The target was the Zeta toxin domain-containing protein from Ectocarpus.

Target sequence: MTIYGIGGVSGTGKTHFRTSCEGFRDVRVLDIADVYEESLAQGHPDMHWRTALQVFQGRVRGWLEEDRSSDIVLEAFFRPDGAQRQAIEAIARGFGVDVIWGWAWAPRADCLSRVSNERGGHDSSERRQKRLSFIKTAESSFFRERPEESLASLATRAPTRQT

Starting minibinder sequence: SRARRAGMSEGQVAREQEDILRELEELIRNYPGDPRSFYRDSERAFDRAQDIYGEGNREFAEIFGDMMDTDDPEVTVNYVRKLYDFIRRNR

A model of the two together, with the target as the first chain:
């Protein structure tokens, strides 16, 4: 089994890519945005990004303890060469499973437009503004392709057991 | 936040810079304190700084990106100190 990490800034299309990829249809999926939304729905007013990171990692660890035969897809920012990736790699190494990274990207202006125009979901006005602020501030390198981690390449490495 | 920055005079920016510096000093002084309030208040201070520095400032973007990448409070307080020093140098 393999862990597939889809990284990228909000508005780059991580979820659209995953749901469009046939190989990821029947895998376990964890999106850090869902972890954050679950905490807000439970009335935890002090839930913040760092607590969400810890809960997210704990759920990955728990899934690997339960079942190491089924593949996992993770959606989060996953900054290249960053601590979030290192944490997932350390968890995976402890269970003897591989991690493969893909990087979702789009020009900054496109990310801003997409997030500004999103409809549906439970995204509060305050959370949307925080996502927009992050896109405005983030390093320019996040809005470019990483050829070694292209989503096209990741799709060719997706599970094929339902061919 | 773009509208707020666009509407700020030089005097309003200067006052906001001084207010953020006071917040950052308090965060550093009271660390480690309560971890939940530390993270919340650190994020608020960085959000306020984004209204001034959040577009076109490479050094701020690096400090911000590094701060958001960690879940370690010791690392977080170091980026609070870096933001403090950055604002002092750029006011």
């Amino acid at each position: 089994m393999t862990i597939y990490g889809i990284g990228g800034v909000s508005g780059t299309g991580k979820t659209h890519f995953r749901t469009s990829c046939e190989g990821f249809r029947d895998v376990r999926v964890l999106d850090i945005a869902d972890v954050y939304e679950e905490s807000l729905a439970q009335g935890h007013p002090d839930m913040h990004w760092r607590t969400a990171l810890q809960v997210f990692q704990g759920r990955v660890r728990g899934w690997l303890e339960e079942d190491r035969s089924s593949d996992i897809v993770l959606e989060a920012f996953f900054r290249p060469d960053g601590a979030q990736r290192q944490a997932i790699e350390a968890i995976a190494r402890g269970f003897g499973v591989d991690v493969i990274w893909g990087w979702a990207w789009a020009p900054r202006a496109d990310c801003l437009s997409r997030v500004s125009n999103e409809r549906g979901g439970h995204d509060s006005s305050e959370r949307r503004q925080k996502r927009l602020s992050f896109i405005k501030t983030a390093e320019s390198s996040f809005f470019r392709e990483r050829p070694e981690e292209s989503l096209a390449s990741l799709a060719t490495r997706a599970p094929t057991r339902q061919t | 936040s773009r509208a707020r920055r666009a509407g700020m005079s030089e005097g309003q920016v200067a006052r906001e810079q001084e207010d953020i510096l006071r917040e950052l000093e308090e965060l550093i002084r009271n660390y480690p304190g309560d971890p939940r309030s530390f993270y919340r208040d650190s994020e608020r201070a960085f959000d306020r700084a984004q209204d001034i520095y959040g577009e076109g400032n490479r050094e701020f973007a690096e400090i911000f990106g590094d701060m958001m990448d960690t879940d370690d409070p010791e690392v977080t307080v170091n980026y609070v100190r870096k933001l403090y020093d950055f604002i002092r140098r750029n006011r």

Every structure and every verdict on binding here came from prediction, and none from measurement.

The first trial put arginine in place of Glu23, in the binder's first helix, and predicted affinity was lower. The glutamate had made no stable contact with the target, and the variant could not be placed with confidence, so the contacts did not explain the loss. The starting sequence remained the working design.

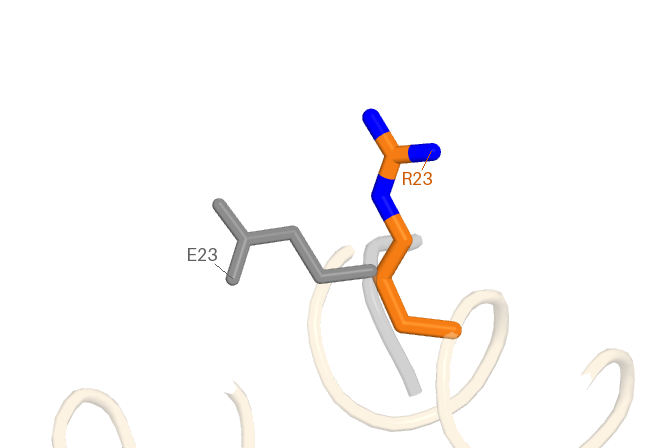
Arginine (orange) in place of binder Glu23 (gray), with target residues, otherwise blue, too distant to be drawn. Throughout, dashed lines are the polar contacts of just the one model drawn; the text follows the consensus of the predictions, so the two can differ.

Aspartate in place of Tyr39, in the second helix, came out ahead in the prediction and was kept. The tyrosine had rested against the target's His48 and Arg50. Aspartate still leaned on His48, added a backbone hydrogen bond to it and formed a salt bridge with Arg50. That charge pairing probably outweighed the loss of backbone hydrogen bonds from binder Met67 and Thr70 to the same arginine.

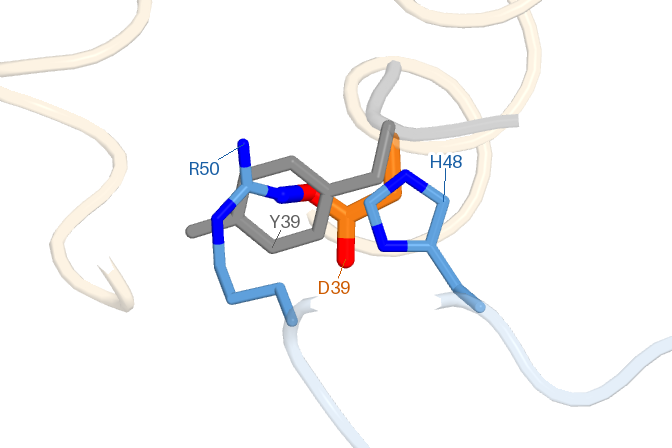
Aspartate in place of Tyr39, with target His48 and Arg50.

With tryptophan in place of Glu55, in the loop after the second helix, computed binding went down sharply. The glutamate had lain against target Lys136, whereas the variant had no reliable binding mode. A bulky ring may have suited that positively charged spot less well than a flexible acid, and Glu55 stayed.

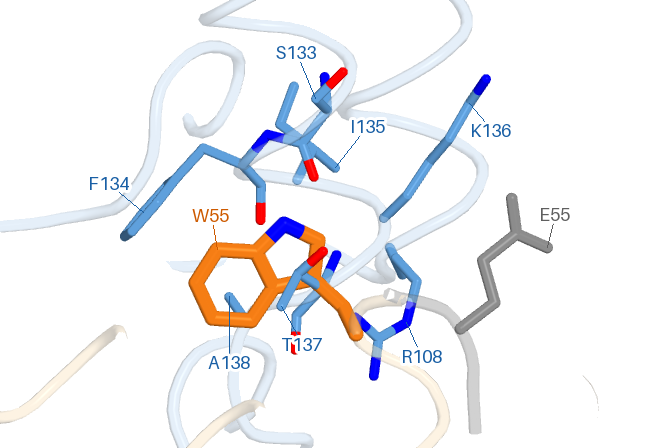
Tryptophan in place of Glu55, overlaid on the earlier pose, with target Arg108 and Ser133 through Ala138.

Aspartate in place of Glu55, together with valine in place of Thr76 in the fourth helix, scored far below the working design in the prediction. No trustworthy complex emerged. The shorter acid might have fallen short of target Lys136, and valine lacked the hydroxyl for threonine's hydrogen bond to target Arg50, but the two effects could not be separated.

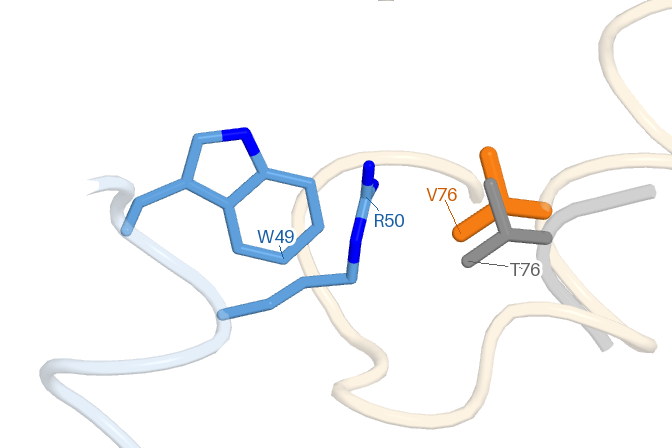
Valine in place of Thr76, with target Trp49 and Arg50.

Next came aspartate in place of Glu62 and phenylalanine in place of Gly65, both in the third helix, and predicted affinity was much higher. Glycine had only grazed target Arg79, while the new ring nestled against the target's Phe77, Phe134, Thr137 and Ala138. Asp62 gave up the glutamate's packing against target Glu139, though the like charges stayed close. Elsewhere, binder Glu43 gained a hydrogen bond to the backbone of target Trp49, and some packing on target Thr137 and Arg79 was lost. Covering an aromatic patch seemed the likelier source of the gain, although the trial isolated neither substitution. Both were carried forward.

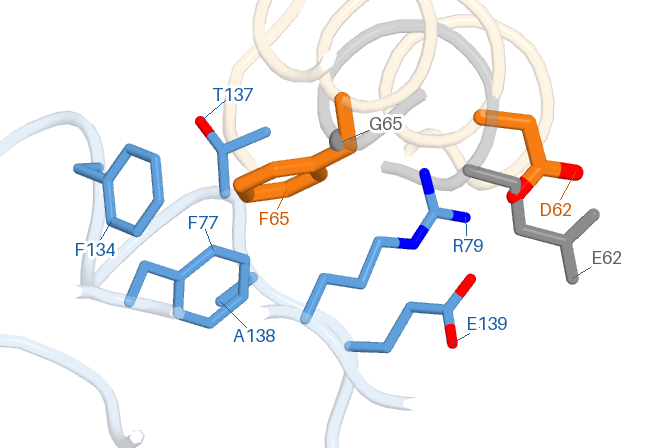
Phenylalanine in place of Gly65 and aspartate in place of Glu62, with target Phe77, Arg79, Phe134 and Thr137 through Glu139.

Leucine in place of Ala61, on the same helix, came out far behind in the prediction and was dropped. Alanine had just brushed target Thr137. Perhaps there was no room for a larger side chain, but the variant's placement was too uncertain to show a clash.

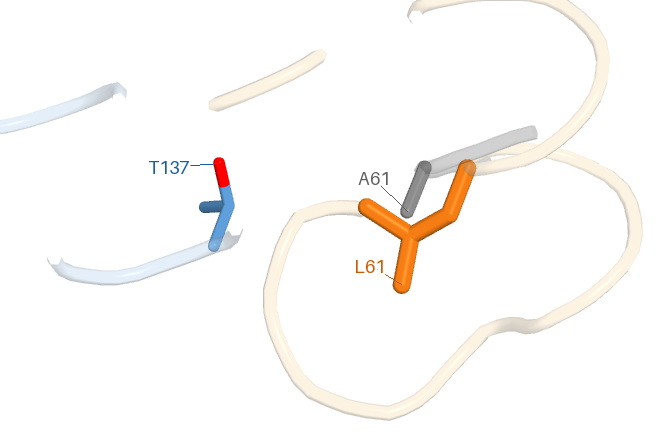
Leucine in place of Ala61, with target Thr137.

Serine in place of Asp69, ending the third helix, and threonine in place of Pro73, early in the fourth, sent computed binding steeply down. Aspartate had sat against the target's Gly82 and Ala83 and hydrogen-bonded to the Ala83 backbone; serine merely skimmed that area. Position 73 touched target Arg50 lightly either way. The lost backbone anchor was a plausible cause, and new salt bridges from binder Arg40 and Asp62 to target Asp46 and Arg79, respectively, did not rescue the pair.

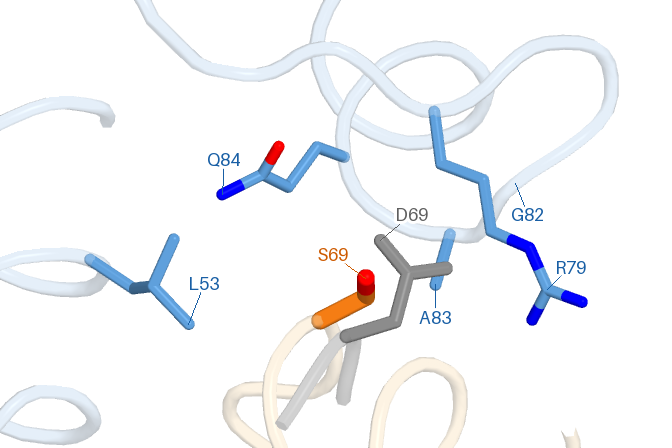
Serine in place of Asp69, with target Leu53, Arg79, Gly82, Ala83 and Gln84.

A trial with aspartate in place of Arg36, in the second helix, and serine in place of Thr76 scored above the working design in the prediction. Position 36 traded a glancing contact with target His44 for one with His48, and serine lost threonine's hydrogen bond to target Arg50. The benefit may have been indirect, since binder Phe46 and Phe64 now settled against target Trp49, and binder Phe65 against target Arg79. Both substitutions joined the working design.

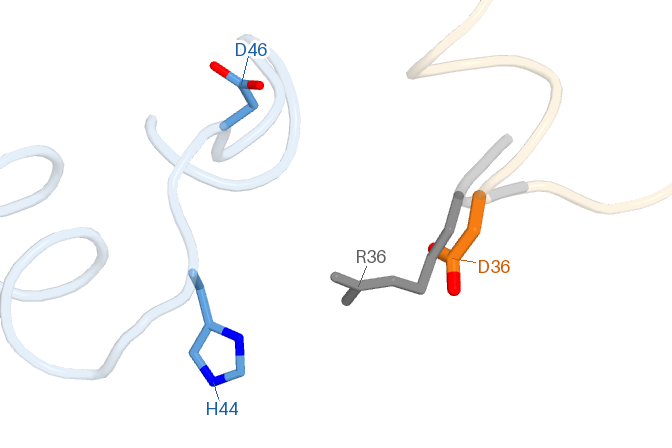
Aspartate in place of Arg36, with target His44 and Asp46.

Leucine in place of Phe60 and isoleucine in place of Phe64, both in the third helix, left predicted affinity much lower. The rings had met target Thr137 and Trp49, respectively, and neither replacement held a lasting contact. Binder Glu43 also lost its packing on Trp49 and its bond to that residue's backbone. Hydrophobicity alone apparently could not replace aromatic reach at one or both sites, so the phenylalanines stayed.

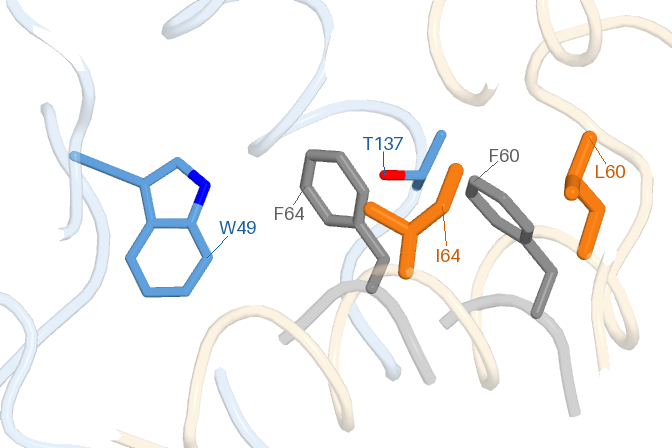
Isoleucine in place of Phe64 and leucine in place of Phe60, with target Trp49 and Thr137.

When leucine stood in place of Asp39, computed binding went down. Leucine lay against target Arg50 and made a backbone hydrogen bond to it, but could not keep aspartate's salt bridge. Binder Glu43 paired with the arginine instead, while binder Phe46, Phe64 and Met67 slipped off target Trp49. Aspartate was retained, having now outdone both tyrosine and leucine, which suggested that charge mattered more here than bulk.

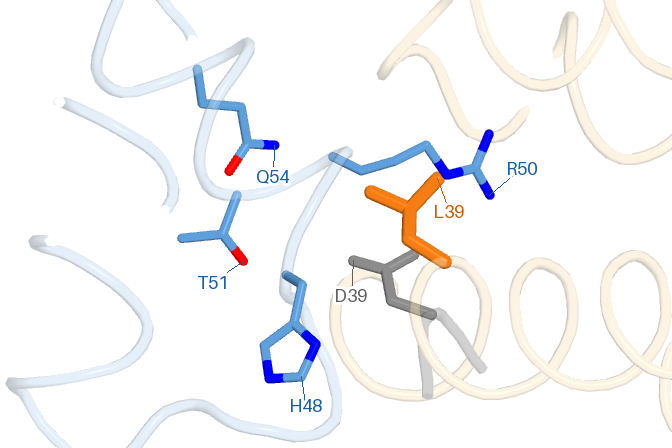
Leucine in place of Asp39, with target His48, Arg50, Thr51 and Gln54.

Phenylalanine in place of Glu43, in the second helix, combined with isoleucine in place of Phe65, came out far behind in the prediction. Phe43 contacted target His48 and Trp49 but could not reproduce the glutamate's hydrogen bonds to Trp49. On the target's aromatic patch, Ile65 kept Arg79, Phe134 and Ala138 and reached Phe142, yet lost Phe77 and Thr137. Either substitution could have been costly, and neither was kept.

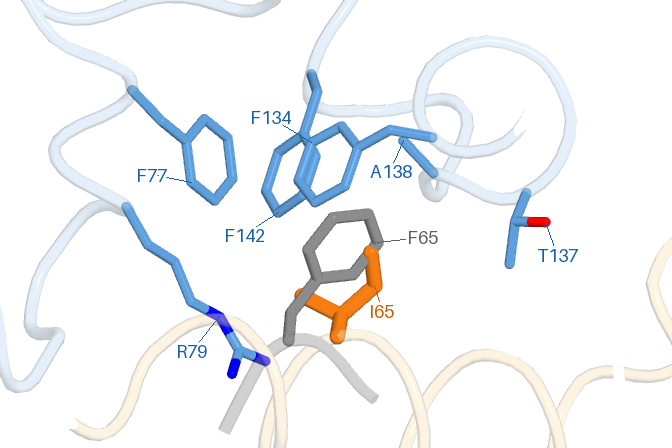
Isoleucine in place of Phe65, with target Phe77, Arg79, Phe134, Thr137, Ala138 and Phe142.

With alanine in place of Phe65 and glutamate in place of Asp69, predicted affinity was far lower than the working design's. The variant found no convincing orientation. Alanine presumably left the aromatic patch uncovered, and the longer acid may have upset Asp69's salt bridge to target Arg79 and its fit against target Ala83.

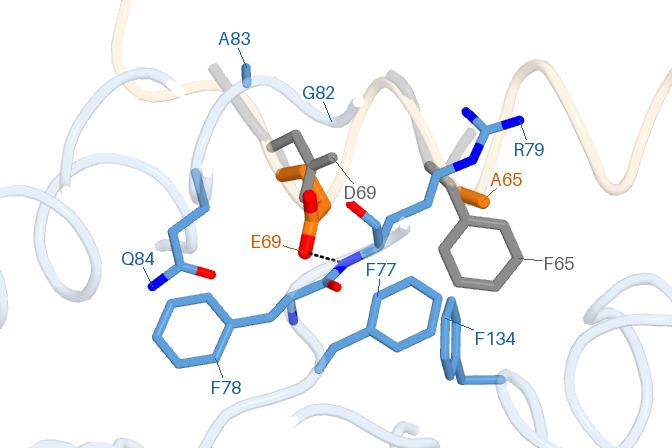
Glutamate in place of Asp69 and alanine in place of Phe65, with target Phe77, Arg79, Ala83 and Phe134.

Glutamate in place of Asp66, in the third helix, and leucine in place of Asp71, in the following loop, scored below the working design in the prediction. Position 66 kept its salt bridge to target Arg79. Leucine exchanged aspartate's hydrogen bond to target Gln57 for packing against target Arg50, Leu53 and Gln54. Meanwhile, binder Phe64 and Pro73 lost their hold on target Trp49 and Arg50, so the new contacts seemingly did not repay the old.

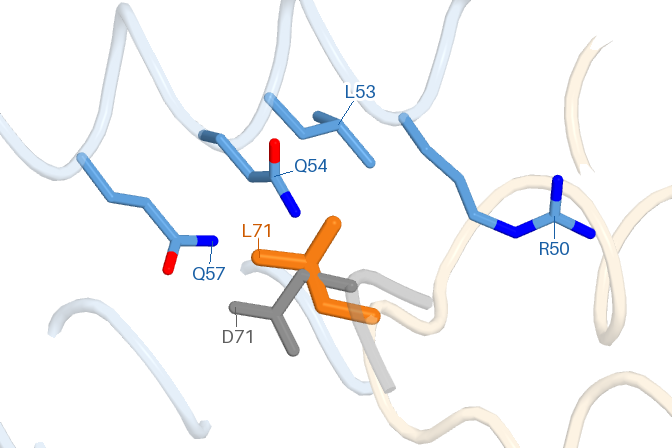
Leucine in place of Asp71, with target Arg50, Leu53, Gln54 and Gln57.

Tyrosine in place of Gln50, in the second helix, came with asparagine in place of Arg58, in the third, and computed binding went down a long way. Glutamine had hydrogen-bonded to the target's Ser133 backbone and Thr137, and arginine had formed a salt bridge with target Glu139. Losing these was a reasonable explanation, though there was no dependable model of the complex to check.

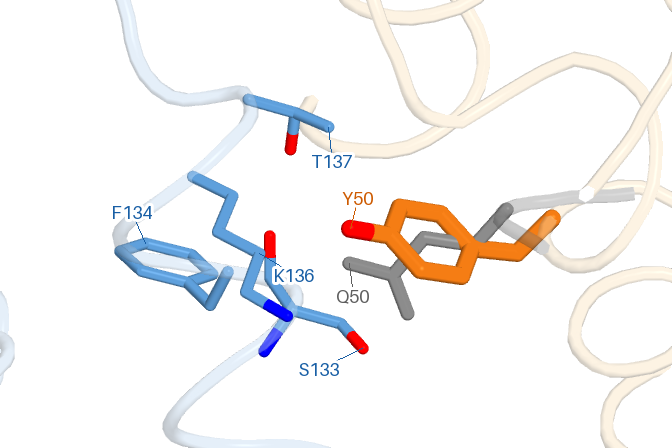
Tyrosine in place of binder Gln50, with target Ser133, Phe134, Lys136 and Thr137.

Aspartate in place of Glu55 and asparagine in place of Phe65 gave much lower predicted affinity, again without a credible placement. A small polar amide was probably a poor partner for target Phe77 and Phe134. However, shortening the acid beside target Lys136 had featured in an earlier large loss and may have contributed.

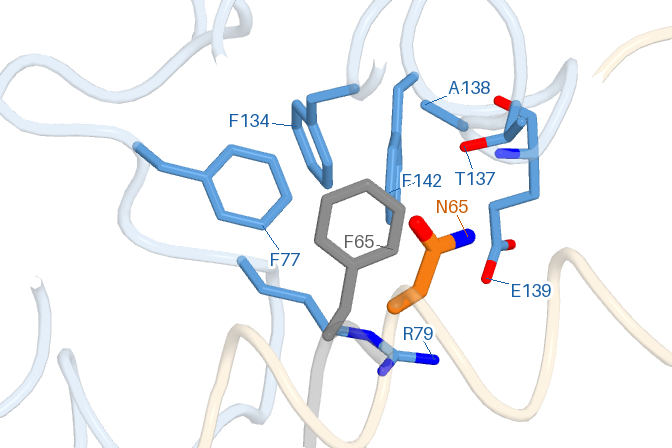
Asparagine in place of Phe65, with target Phe77, Arg79, Phe134, Thr137 and Ala138.

The best design overall carried aspartate in place of Arg36, Tyr39 and Glu62, phenylalanine in place of Gly65, and serine in place of Thr76. Its predicted affinity was far higher than at the start, and its interface was confidently modelled.

Final sequence: SRARRAGMSEGQVAREQEDILRELEELIRNYPGDPDSFDRDSERAFDRAQDIYGEGNREFADIFFDMMDTDDPEVSVNYVRKLYDFIRRNR

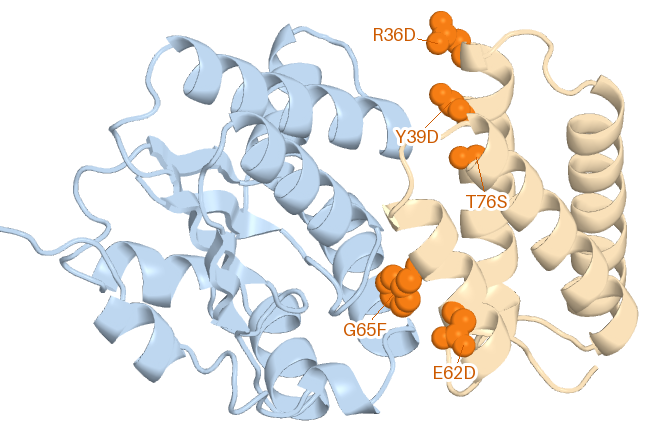
The final complex, with the target pale blue, the binder pale orange and the side chains that differ from the start as orange spheres.

The predictions favored a hydrophobic, largely aromatic center on the binder's second and third helices: Phe65 over the target's Phe77 and Phe134, Phe60 against target Thr137, and Phe46, Phe64, Met67 and Met68 around target Trp49. Around that center they favored matched polar groups, with binder Asp39 facing target Arg50, Glu43 bonding to target Trp49, Asp66 and Asp69 facing target Arg79, and Glu55 beside target Lys136. Binder Gln50, Arg58 and Asp71 supplied partners for target Ser133, Glu139 and Gln57, respectively. Many of these preferences rested on paired substitutions, so the cleanest interface evidence was for aspartate at binder position 39 and against large hydrophobic residues at 55 and 61. More broadly, the predictions disfavored shrinking the central rings or trading the surrounding salt bridges and hydrogen bonds for hydrophobic bulk.